Side-chain changes in a nanobody directed at heterochromatin protein 1

The site on heterochromatin protein 1 from Orchesella cincta poses a problem of mixed chemistry. A helix, a C-terminal tail and neighbouring strands present aliphatic and aromatic groups among polar and charged ones. A binder must cover the former without burying the latter unpaired. Every structure and every effect on binding described here is computed by a predictive model, and none is measured.

Target sequence: MAKAGGQELRKHSGLERGLELGRILGVADDKGKLVFLVKFKGEQEPELVPASVANAKWPQQVIHFYRNRINWI

Starting nanobody (VHH, 125 residues): QVQLVESGGGSVQAGGSLRLSCAASGTVSSFNIMGWFRQAPGKEREGVAALFVVFGVAYYADSVKGRFTVSLDNAKNTVYLQMNSLKPEDTALYYCAALRLRPSSSSGANFNYYWGQGTQVTVSA

Predicted structure:
Amino acid sequence: MAKAGGQELRKHSGLERGLELGRILGVADDKGKLVFLVKFKGEQEPELVPASVANAKWPQQVIHFYRNRINWI
Amino acid sequence: QVQLVESGGGSVQAGGSLRLSCAASGTVSSFNIMGWFRQAPGKEREGVAALFVVFGVAYYADSVKGRFTVSLDNAKNTVYLQMNSLKPEDTALYYCAALRLRPSSSSGANFNYYWGQGTQVTVSA
Repeated sequence: MAKAGGQELRKHSGLERGLELGRILGVADDKGKLVFLVKFKGEQEPELVPASVANAKWPQQVIHFYRNRINWI
Repeated sequence: QVQLVESGGGSVQAGGSLRLSCAASGTVSSFNIMGWFRQAPGKEREGVAALFVVFGVAYYADSVKGRFTVSLDNAKNTVYLQMNSLKPEDTALYYCAALRLRPSSSSGANFNYYWGQGTQVTVSA
């Protein structure tokens, strides 16, 4: 059931639908908390996912994202 | 303001061990990555060990794998480098480093780098 402009209309995020992660595109700060911009496989539009969630669900892909952007080892 | 203070350097014979400490003035959980660099005379600074703080996962330069271990004590806001089986080639000035993600980039990650002043490690043959 959907209600225009109402709280009953919920976005069906790729996360809520259990979609497979395609790629992490970026990271940003949302009021002092990190969020990742992710693209789910089969989806056209990227979505924001809290870092706490992304770290738990995709730890290796988050680490890979950081490693590709630092010049350490 | 973030401050990183190294200690534990010194002189040791080859085959010996040292443990370096890096005390941070702020909460270490605010950093994405903490770890160690080193610079030997006449050489460029090189990464030695990197600890991804939230994950507890560490990466090491090939030259130190199996001999060095990076770890974190959250209660003391301190990162350590345990250096075993030291070789003369490990002689260098060792720097603690921390990286915090810089907010605002939509296309990628930018990091603020924070450096300690360094602690000398000298390994004699």

Numbering is sequential along each chain and follows no antibody scheme. Initially, the binder's CDR2 lies along the target helix, and its CDR3 reaches from the target's strands to the tail. Target Trp72, in that tail, rests among binder Ile33, Phe37, Ala50 and Ala97 and hydrogen-bonds to the backbone of binder Ala49. Each step alters the incumbent, meaning the best design so far, and all changes are to the binder.

Step 1. Val54Glu replaces a CDR2 valine that only grazes target Asn55. The model expects binding to rise, and the variant becomes the incumbent. Glu54 packs against Asn55 and hydrogen-bonds to it, although binder Asn32 loses its hydrogen bond to target Tyr66. The carboxylate probably helps by accepting a hydrogen bond from the amide, which valine's side chain cannot do.

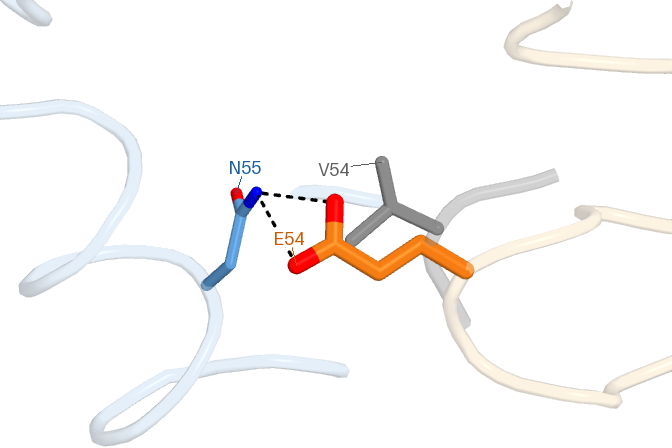
Val54Glu beside target Asn55, with the old side chain in gray, the new one in orange and target residues in blue. Dashes in these pictures mark polar contacts in a single prediction; only those that persist from model to model count as bonds in the text.

Step 2. Ile33Val and Met34Leu in CDR1 accompany Ala50Tyr and Phe55Tyr in CDR2. Ile33 packs on target Ile70 and Trp72, Ala50 contacts Trp72, Met34 skims it, and Phe55 covers target Asn55, Pro59, Val62 and Ile63. With these changes, the binder is predicted to grip the target far worse. No reliable pose emerges. Tyr50 may crowd the tryptophan, or the Tyr55 hydroxyl may suit its largely nonpolar patch poorly.

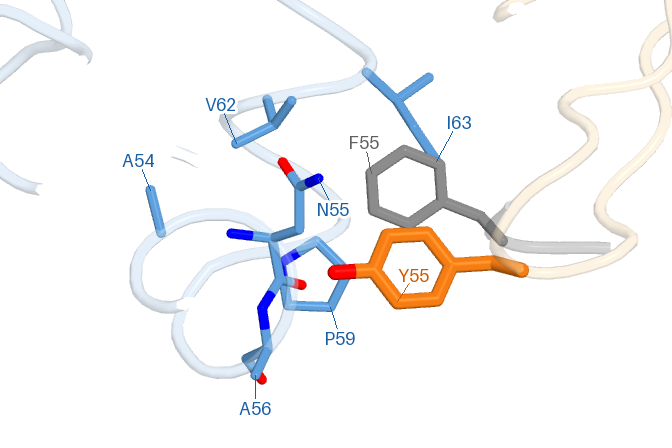
Phe55Tyr, laid onto the earlier design's pose, near target Asn55, Pro59, Val62 and Ile63.

Step 3. Val57His and Tyr59Phe in CDR2 join Gly108Thr and Phe111Ile in CDR3. Val57 touches target Ile63, Tyr59 touches Ile63 and Arg67, and Phe111 spans Tyr66, Arg69 and Ile70, while Gly108 has no lasting contact. The modelled binder sticks far worse than the incumbent. His57 keeps Ile63, but Phe59 trades it for target Trp72 and Ile73, and Ile111 retains only Ile70. Binder Leu101 also leaves target Val27 and Leu34, suggesting a widespread loss of packing.

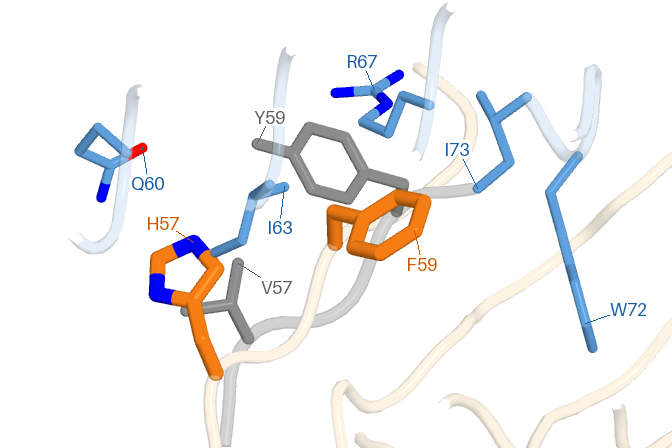
Tyr59Phe and Val57His with target Ile63, Arg67, Trp72 and Ile73.

Step 4. Ala97Tyr and Tyr113Thr alter the ends of CDR3, where Ala97 contacts target Trp72 and Tyr113 brushes target Ile70 and Asn71. Their predicted effect is to reduce binding. Tyr97 still meets Trp72, while Thr113 makes no sustained contact. Binder Ile33 gains target Tyr66, and binder Gly108 forms a backbone hydrogen bond with target Val27. These gains may be outweighed by crowding at 97 or the missing ring at 113.

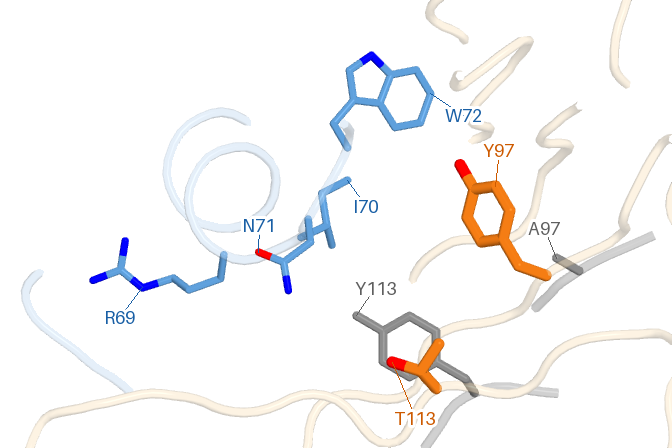
Ala97Tyr and Tyr113Thr with target Arg69, Ile70, Asn71 and Trp72.

Step 5. Tyr59Asp removes the ring lying on target Ile63 and Arg67, and Ala109Leu enlarges a CDR3 residue that hardly reaches target Val27. In silico, affinity improves over the incumbent, and both changes are carried forward. Asp59 forms a salt bridge with Arg67, Leu109 packs on target Val27, Phe65 and Arg69, and binder Phe52 gains target Ile70. Charge pairing and fuller nonpolar coverage are both plausible causes.

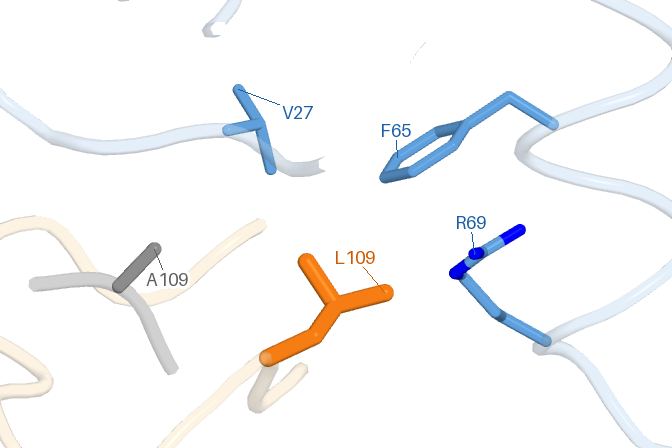
Ala109Leu, with the old binder laid onto the new pose, near target Val27, Phe65 and Arg69.

Step 6. Ala50Phe and Asp59Trp put aromatic rings in place of the methyl group against target Trp72 and the carboxylate paired with target Arg67. The model expects binding to fall sharply. It cannot place the binder with confidence. Tryptophan cannot preserve the salt bridge, and a ring at 50 may, as in step 2, take space that Trp72 needs.

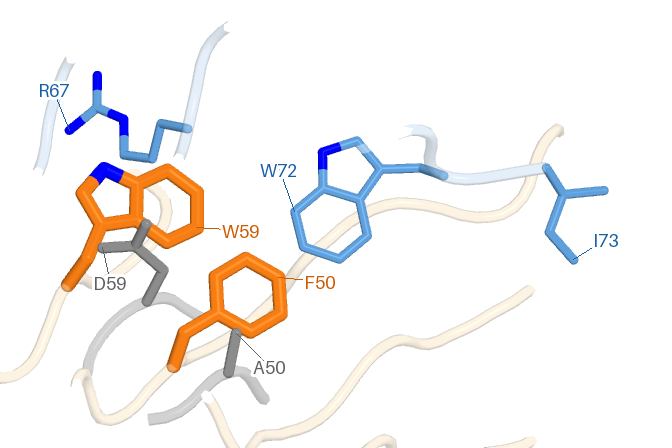
Asp59Trp and Ala50Phe near target Arg67, Trp72 and Ile73.

Step 7. Asp59Glu lengthens the acid paired with target Arg67, and Ala98Val enlarges a CDR3 residue at the margin of target Trp72. The predicted grip is far worse. Glu59 keeps the salt bridge and Val98 remains marginal, but binder Phe52 loses target Tyr66 and Arg67, and binder Leu99 loses Trp72. Either change may displace neighbours whose packing the charge pair cannot replace.

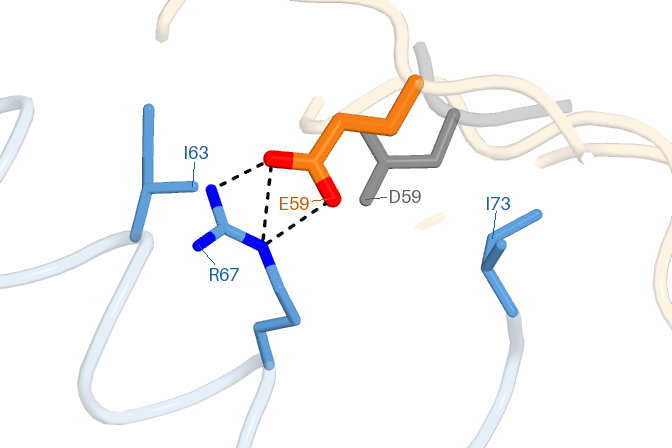
Asp59Glu with target Ile63, Arg67 and Ile73.

Step 8. Ala50Ile, Phe55Val, Asp59Glu and Leu99Tyr come together. Beforehand, Ala50 meets target Trp72, Phe55 covers the helix from Asn55 to Ile63, Asp59 pairs with Arg67, and Leu99 in CDR3 touches Ile70 and Trp72. This binder is computed to stick far worse than the incumbent. The new residues keep these partners, except that Val55 misses target Val62. However, the hydrogen bonds from binder Ala49 to Trp72 and from binder Glu54 to Asn55 disappear. Added bulk around Trp72 may unseat the tail.

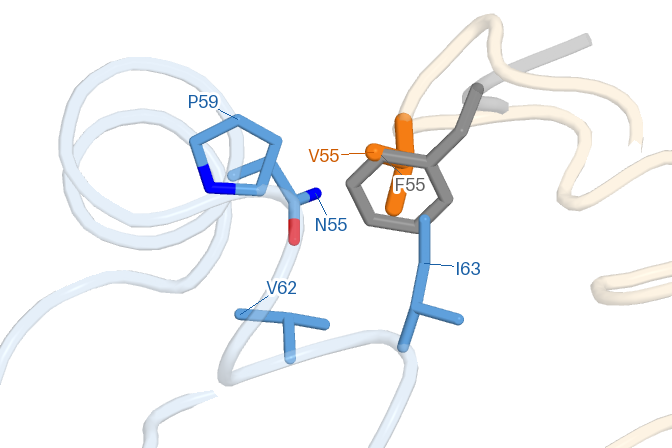
Phe55Val with target Asn55, Pro59, Val62 and Ile63.

Step 9. Asn110Asp charges a CDR3 residue that has no persistent target contact. Its predicted effect is to leave binding about as it was, and the incumbent stays. Asp110 likewise finds no partner, and binder Phe111 loses target Tyr66. The charge presumably lies too far from the target to matter.

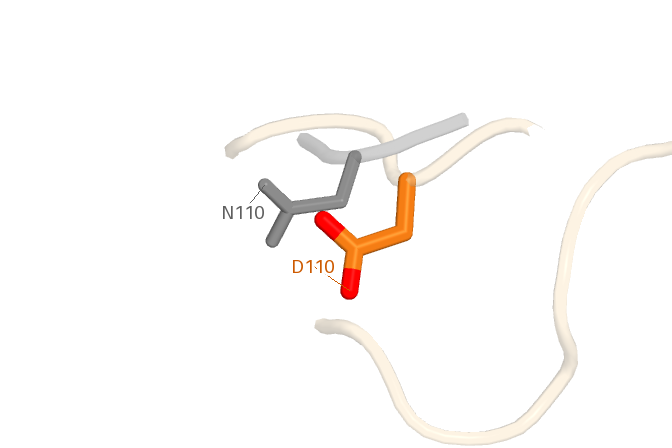
Asn110Asp, with no target residue close enough to be drawn.

Step 10. Gly35Tyr adds a ring in CDR1 where glycine scarcely meets target Trp72, and Phe55Ile removes the ring over target Asn55, Pro59, Val62 and Ile63. Computed affinity declines steeply, and no dependable pose is found. Glycine may leave room that the tryptophan requires, while isoleucine may cover the helix less fully than phenylalanine.

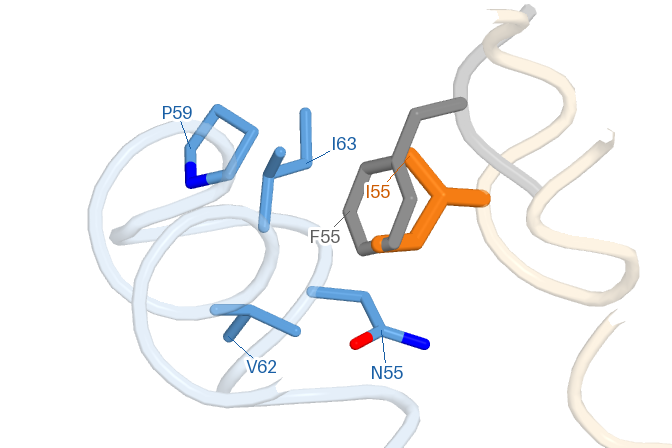
Phe55Ile near target Asn55, Pro59, Val62 and Ile63.

Step 11. Phe52Trp and Asp59Tyr in CDR2 accompany Ala98Ile and Leu109Val. Phe52 lies on target Ile63, Tyr66, Arg67 and Ile70, and Asp59 pairs with Arg67. Ala98 grazes target Trp72, and Leu109 covers Val27, Phe65 and Arg69. The model expects binding to fall greatly and offers no trustworthy pose. Tyr59 is already accommodated in the starting design, so suspicion falls more on the bulk at 52 or 98, or the shorter reach at 109.

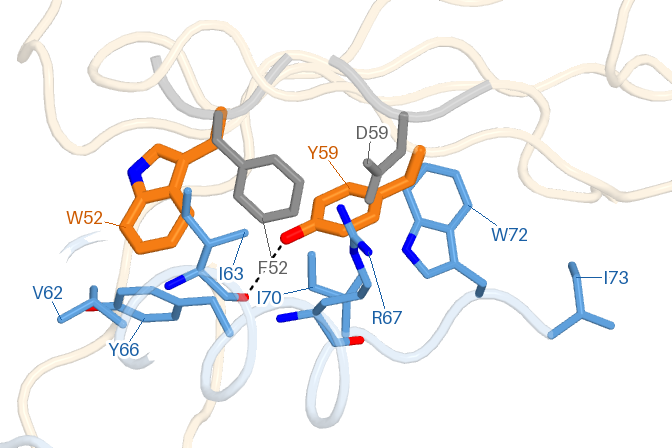
Phe52Trp and Asp59Tyr near target Ile63, Tyr66, Arg67 and Ile70.

Step 12. Val57Ile extends the residue on target Ile63, and Leu99Arg replaces the one on target Ile70 and Trp72. With this pair, the binder is predicted to grip far worse. Its placement is unresolved. Putting a charge against the nonpolar tail is a likely cost, though a contribution from Ile57 cannot be excluded.

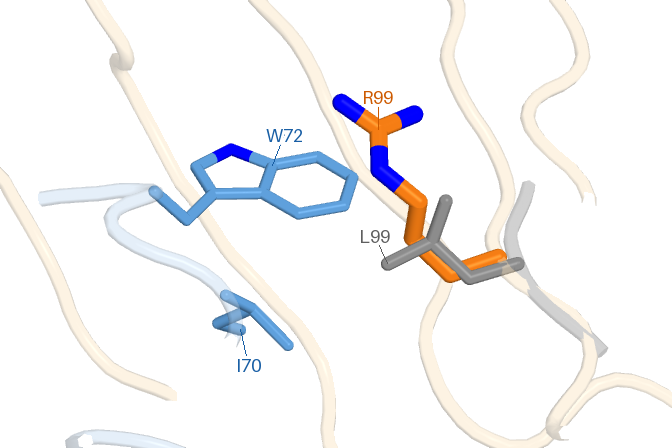
Leu99Arg near target Ile70 and Trp72.

Step 13. Ser107Thr alters a CDR3 residue with no stable contact, and Phe111Leu replaces the ring on target Tyr66 and Ile70. The modelled binder sticks about as well as the incumbent, which is retained. Thr107 stays clear of the target, and Leu111 keeps only Ile70. Binder Leu101 loses target Val27 and Leu34, and binder Leu109 loses target Phe65. The contacts do not explain why these losses cost so little.

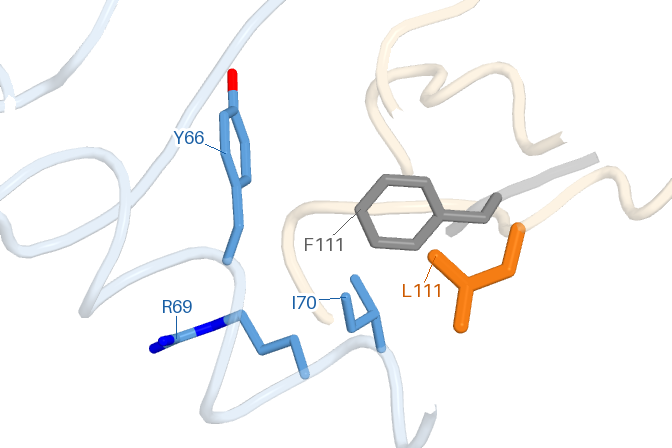
Phe111Leu with target Tyr66, Arg69 and Ile70.

Step 14. Ile33Val, Asp59Tyr, Leu101Ile and Gly108Arg span all three CDRs. Ile33 touches target Ile70 and Trp72, Asp59 pairs with Arg67, Leu101 lies on Val27 and Leu34, and Gly108 has no regular partner. Their predicted effect is to boost binding, and all four enter the incumbent. Val33 keeps Trp72, Tyr59 packs on target Ile63 and Arg67, Ile101 moves to target Tyr66, and Arg108 only brushes Val27. Binder Leu109 exchanges target Phe65 and Arg69 for Leu34, while binder Phe111 regains Arg69. Repacking of CDR3 may contribute, but no change can be credited alone. The salt bridge is evidently dispensable here.

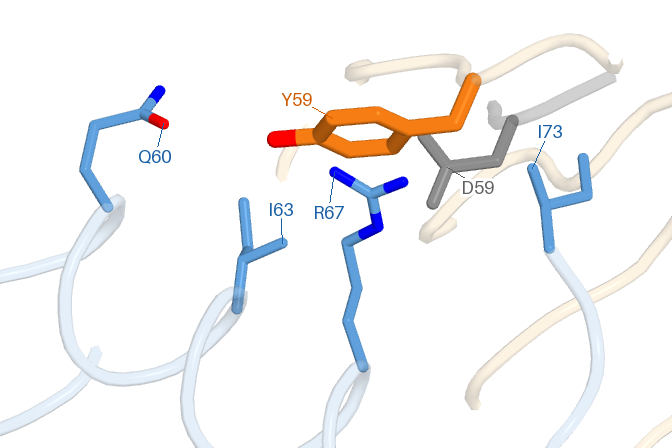
Asp59Tyr with target Gln60, Ile63, Arg67 and Ile73.

Step 15. Ala98Asn alters the residue bordering target Trp72, and Phe111Leu replaces the ring now on target Arg69 and Ile70. In silico, affinity declines greatly relative to the incumbent. Asn98 has no consistent contact, Leu111 merely skims Arg69, and binder Pro103 and Leu109 shift along the target. Since Leu111 is tolerated in step 13, Asn98 may be disturbing the loop's base, although the surrounding sequence also differs.

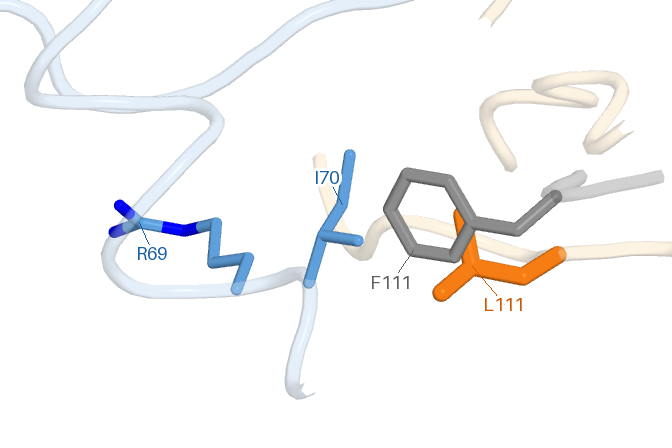
Phe111Leu with target Arg69 and Ile70.

Step 16. Pro103Arg replaces a CDR3 proline resting on target Asp29 and Leu34. The model expects binding to fall. Arg103 forms a salt bridge with Asp29, but both it and binder Leu109 lose Leu34. An exposed ion pair probably repays too little for the lost nonpolar contact and the loss of proline's backbone restraint.

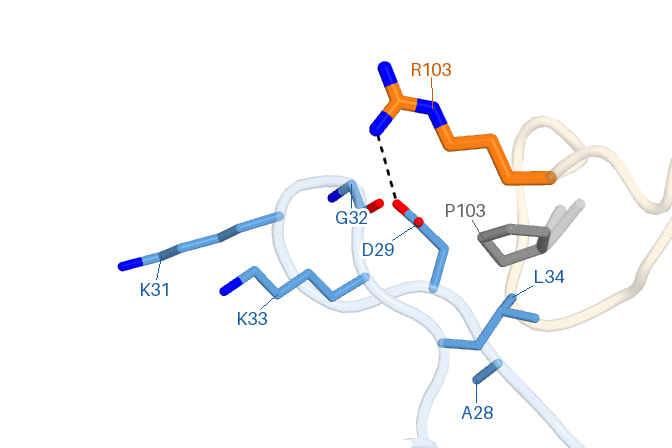
Pro103Arg with target Asp29, Lys33 and Leu34.

Step 17. Phe52Val and Tyr59Thr shrink two CDR2 aromatics that share target Ile63 and Arg67, with Phe52 also reaching Tyr66 and Ile70. The predicted grip is far worse, and no convincing pose forms. These short, branched side chains probably leave much of the helix face uncovered.

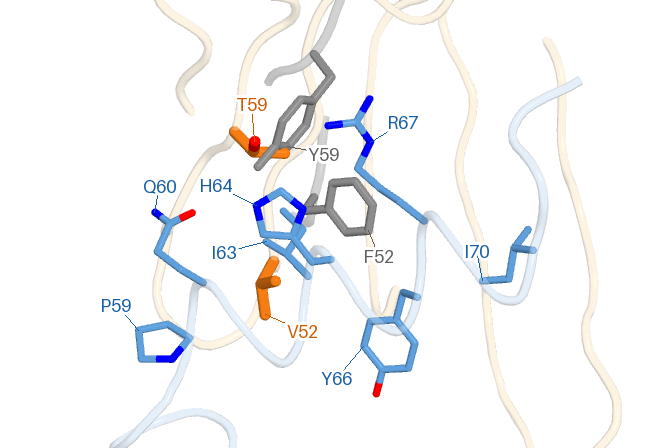
Phe52Val and Tyr59Thr near target Ile63, Tyr66, Arg67 and Ile70.

Step 18. Phe55Arg, Val57Thr, Ala97Gly and Leu99Trp are combined. Phe55 covers target Asn55, Pro59, Val62 and Ile63, while Val57 touches Ile63, Ala97 touches Trp72 and Leu99 touches Ile70. This binder is expected to stick far worse than the incumbent. Its pose is uncertain. Polar groups on the nonpolar helix face and altered volumes beside the tail could each be responsible.

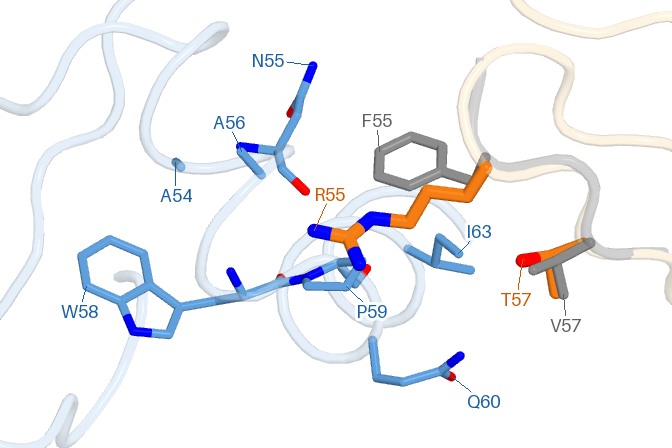
Phe55Arg and Val57Thr, laid onto the earlier design's pose, near target Asn55, Pro59 and Ile63.

The best design overall comes from step 14 and is predicted to bind far better than the start, with a confidently modelled interface. It carries Ile33Val, Val54Glu, Leu101Ile, Gly108Arg and Ala109Leu, with position 59 back at tyrosine.

Final sequence: QVQLVESGGGSVQAGGSLRLSCAASGTVSSFNVMGWFRQAPGKEREGVAALFVEFGVAYYADSVKGRFTVSLDNAKNTVYLQMNSLKPEDTALYYCAALRIRPSSSSRLNFNYYWGQGTQVTVSA

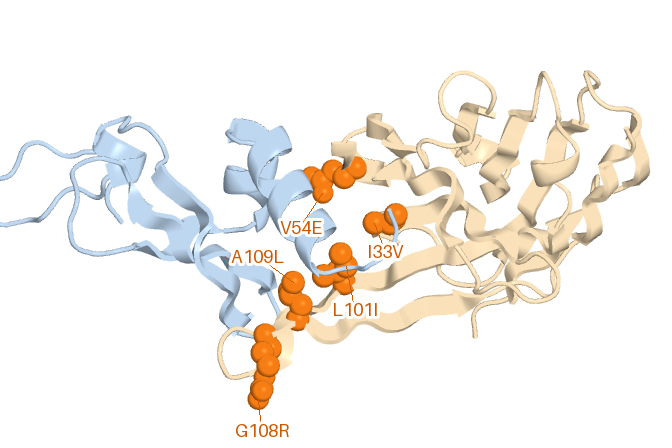
The final complex, with the target in pale blue, the binder in pale orange and side chains that differ from the start as orange spheres.

The predictions favor a binder that leaves room for target Trp72 and covers the adjoining helix with nonpolar side chains. Around Trp72, they favor small residues at binder 35, 50, 97 and 98, alongside Val33, Phe37 and the Ala49 backbone hydrogen bond. On the helix, they favor Phe52, Phe55 and Val57 around target Ile63, with Glu54 hydrogen-bonded to target Asn55. Binder 59 can meet target Arg67 with tyrosine or aspartate, depending on context. In CDR3, the favored residues are nonpolar: Leu99 and Phe111 on target Ile70, Ile101 and Leu109 on Tyr66, and Pro103 and Leu109 on Leu34. Binder Tyr113 adds packing on Trp72 and a hydrogen bond to the Ile70 backbone.

The model disfavors bulk around Trp72, replacement of the phenylalanines at 52 and 55, and trading Pro103 for a salt bridge. Most of these preferences are inferred from combined changes, and only the gain from Glu54, the neutrality of Asp110 and the cost of Arg103 are predicted in isolation.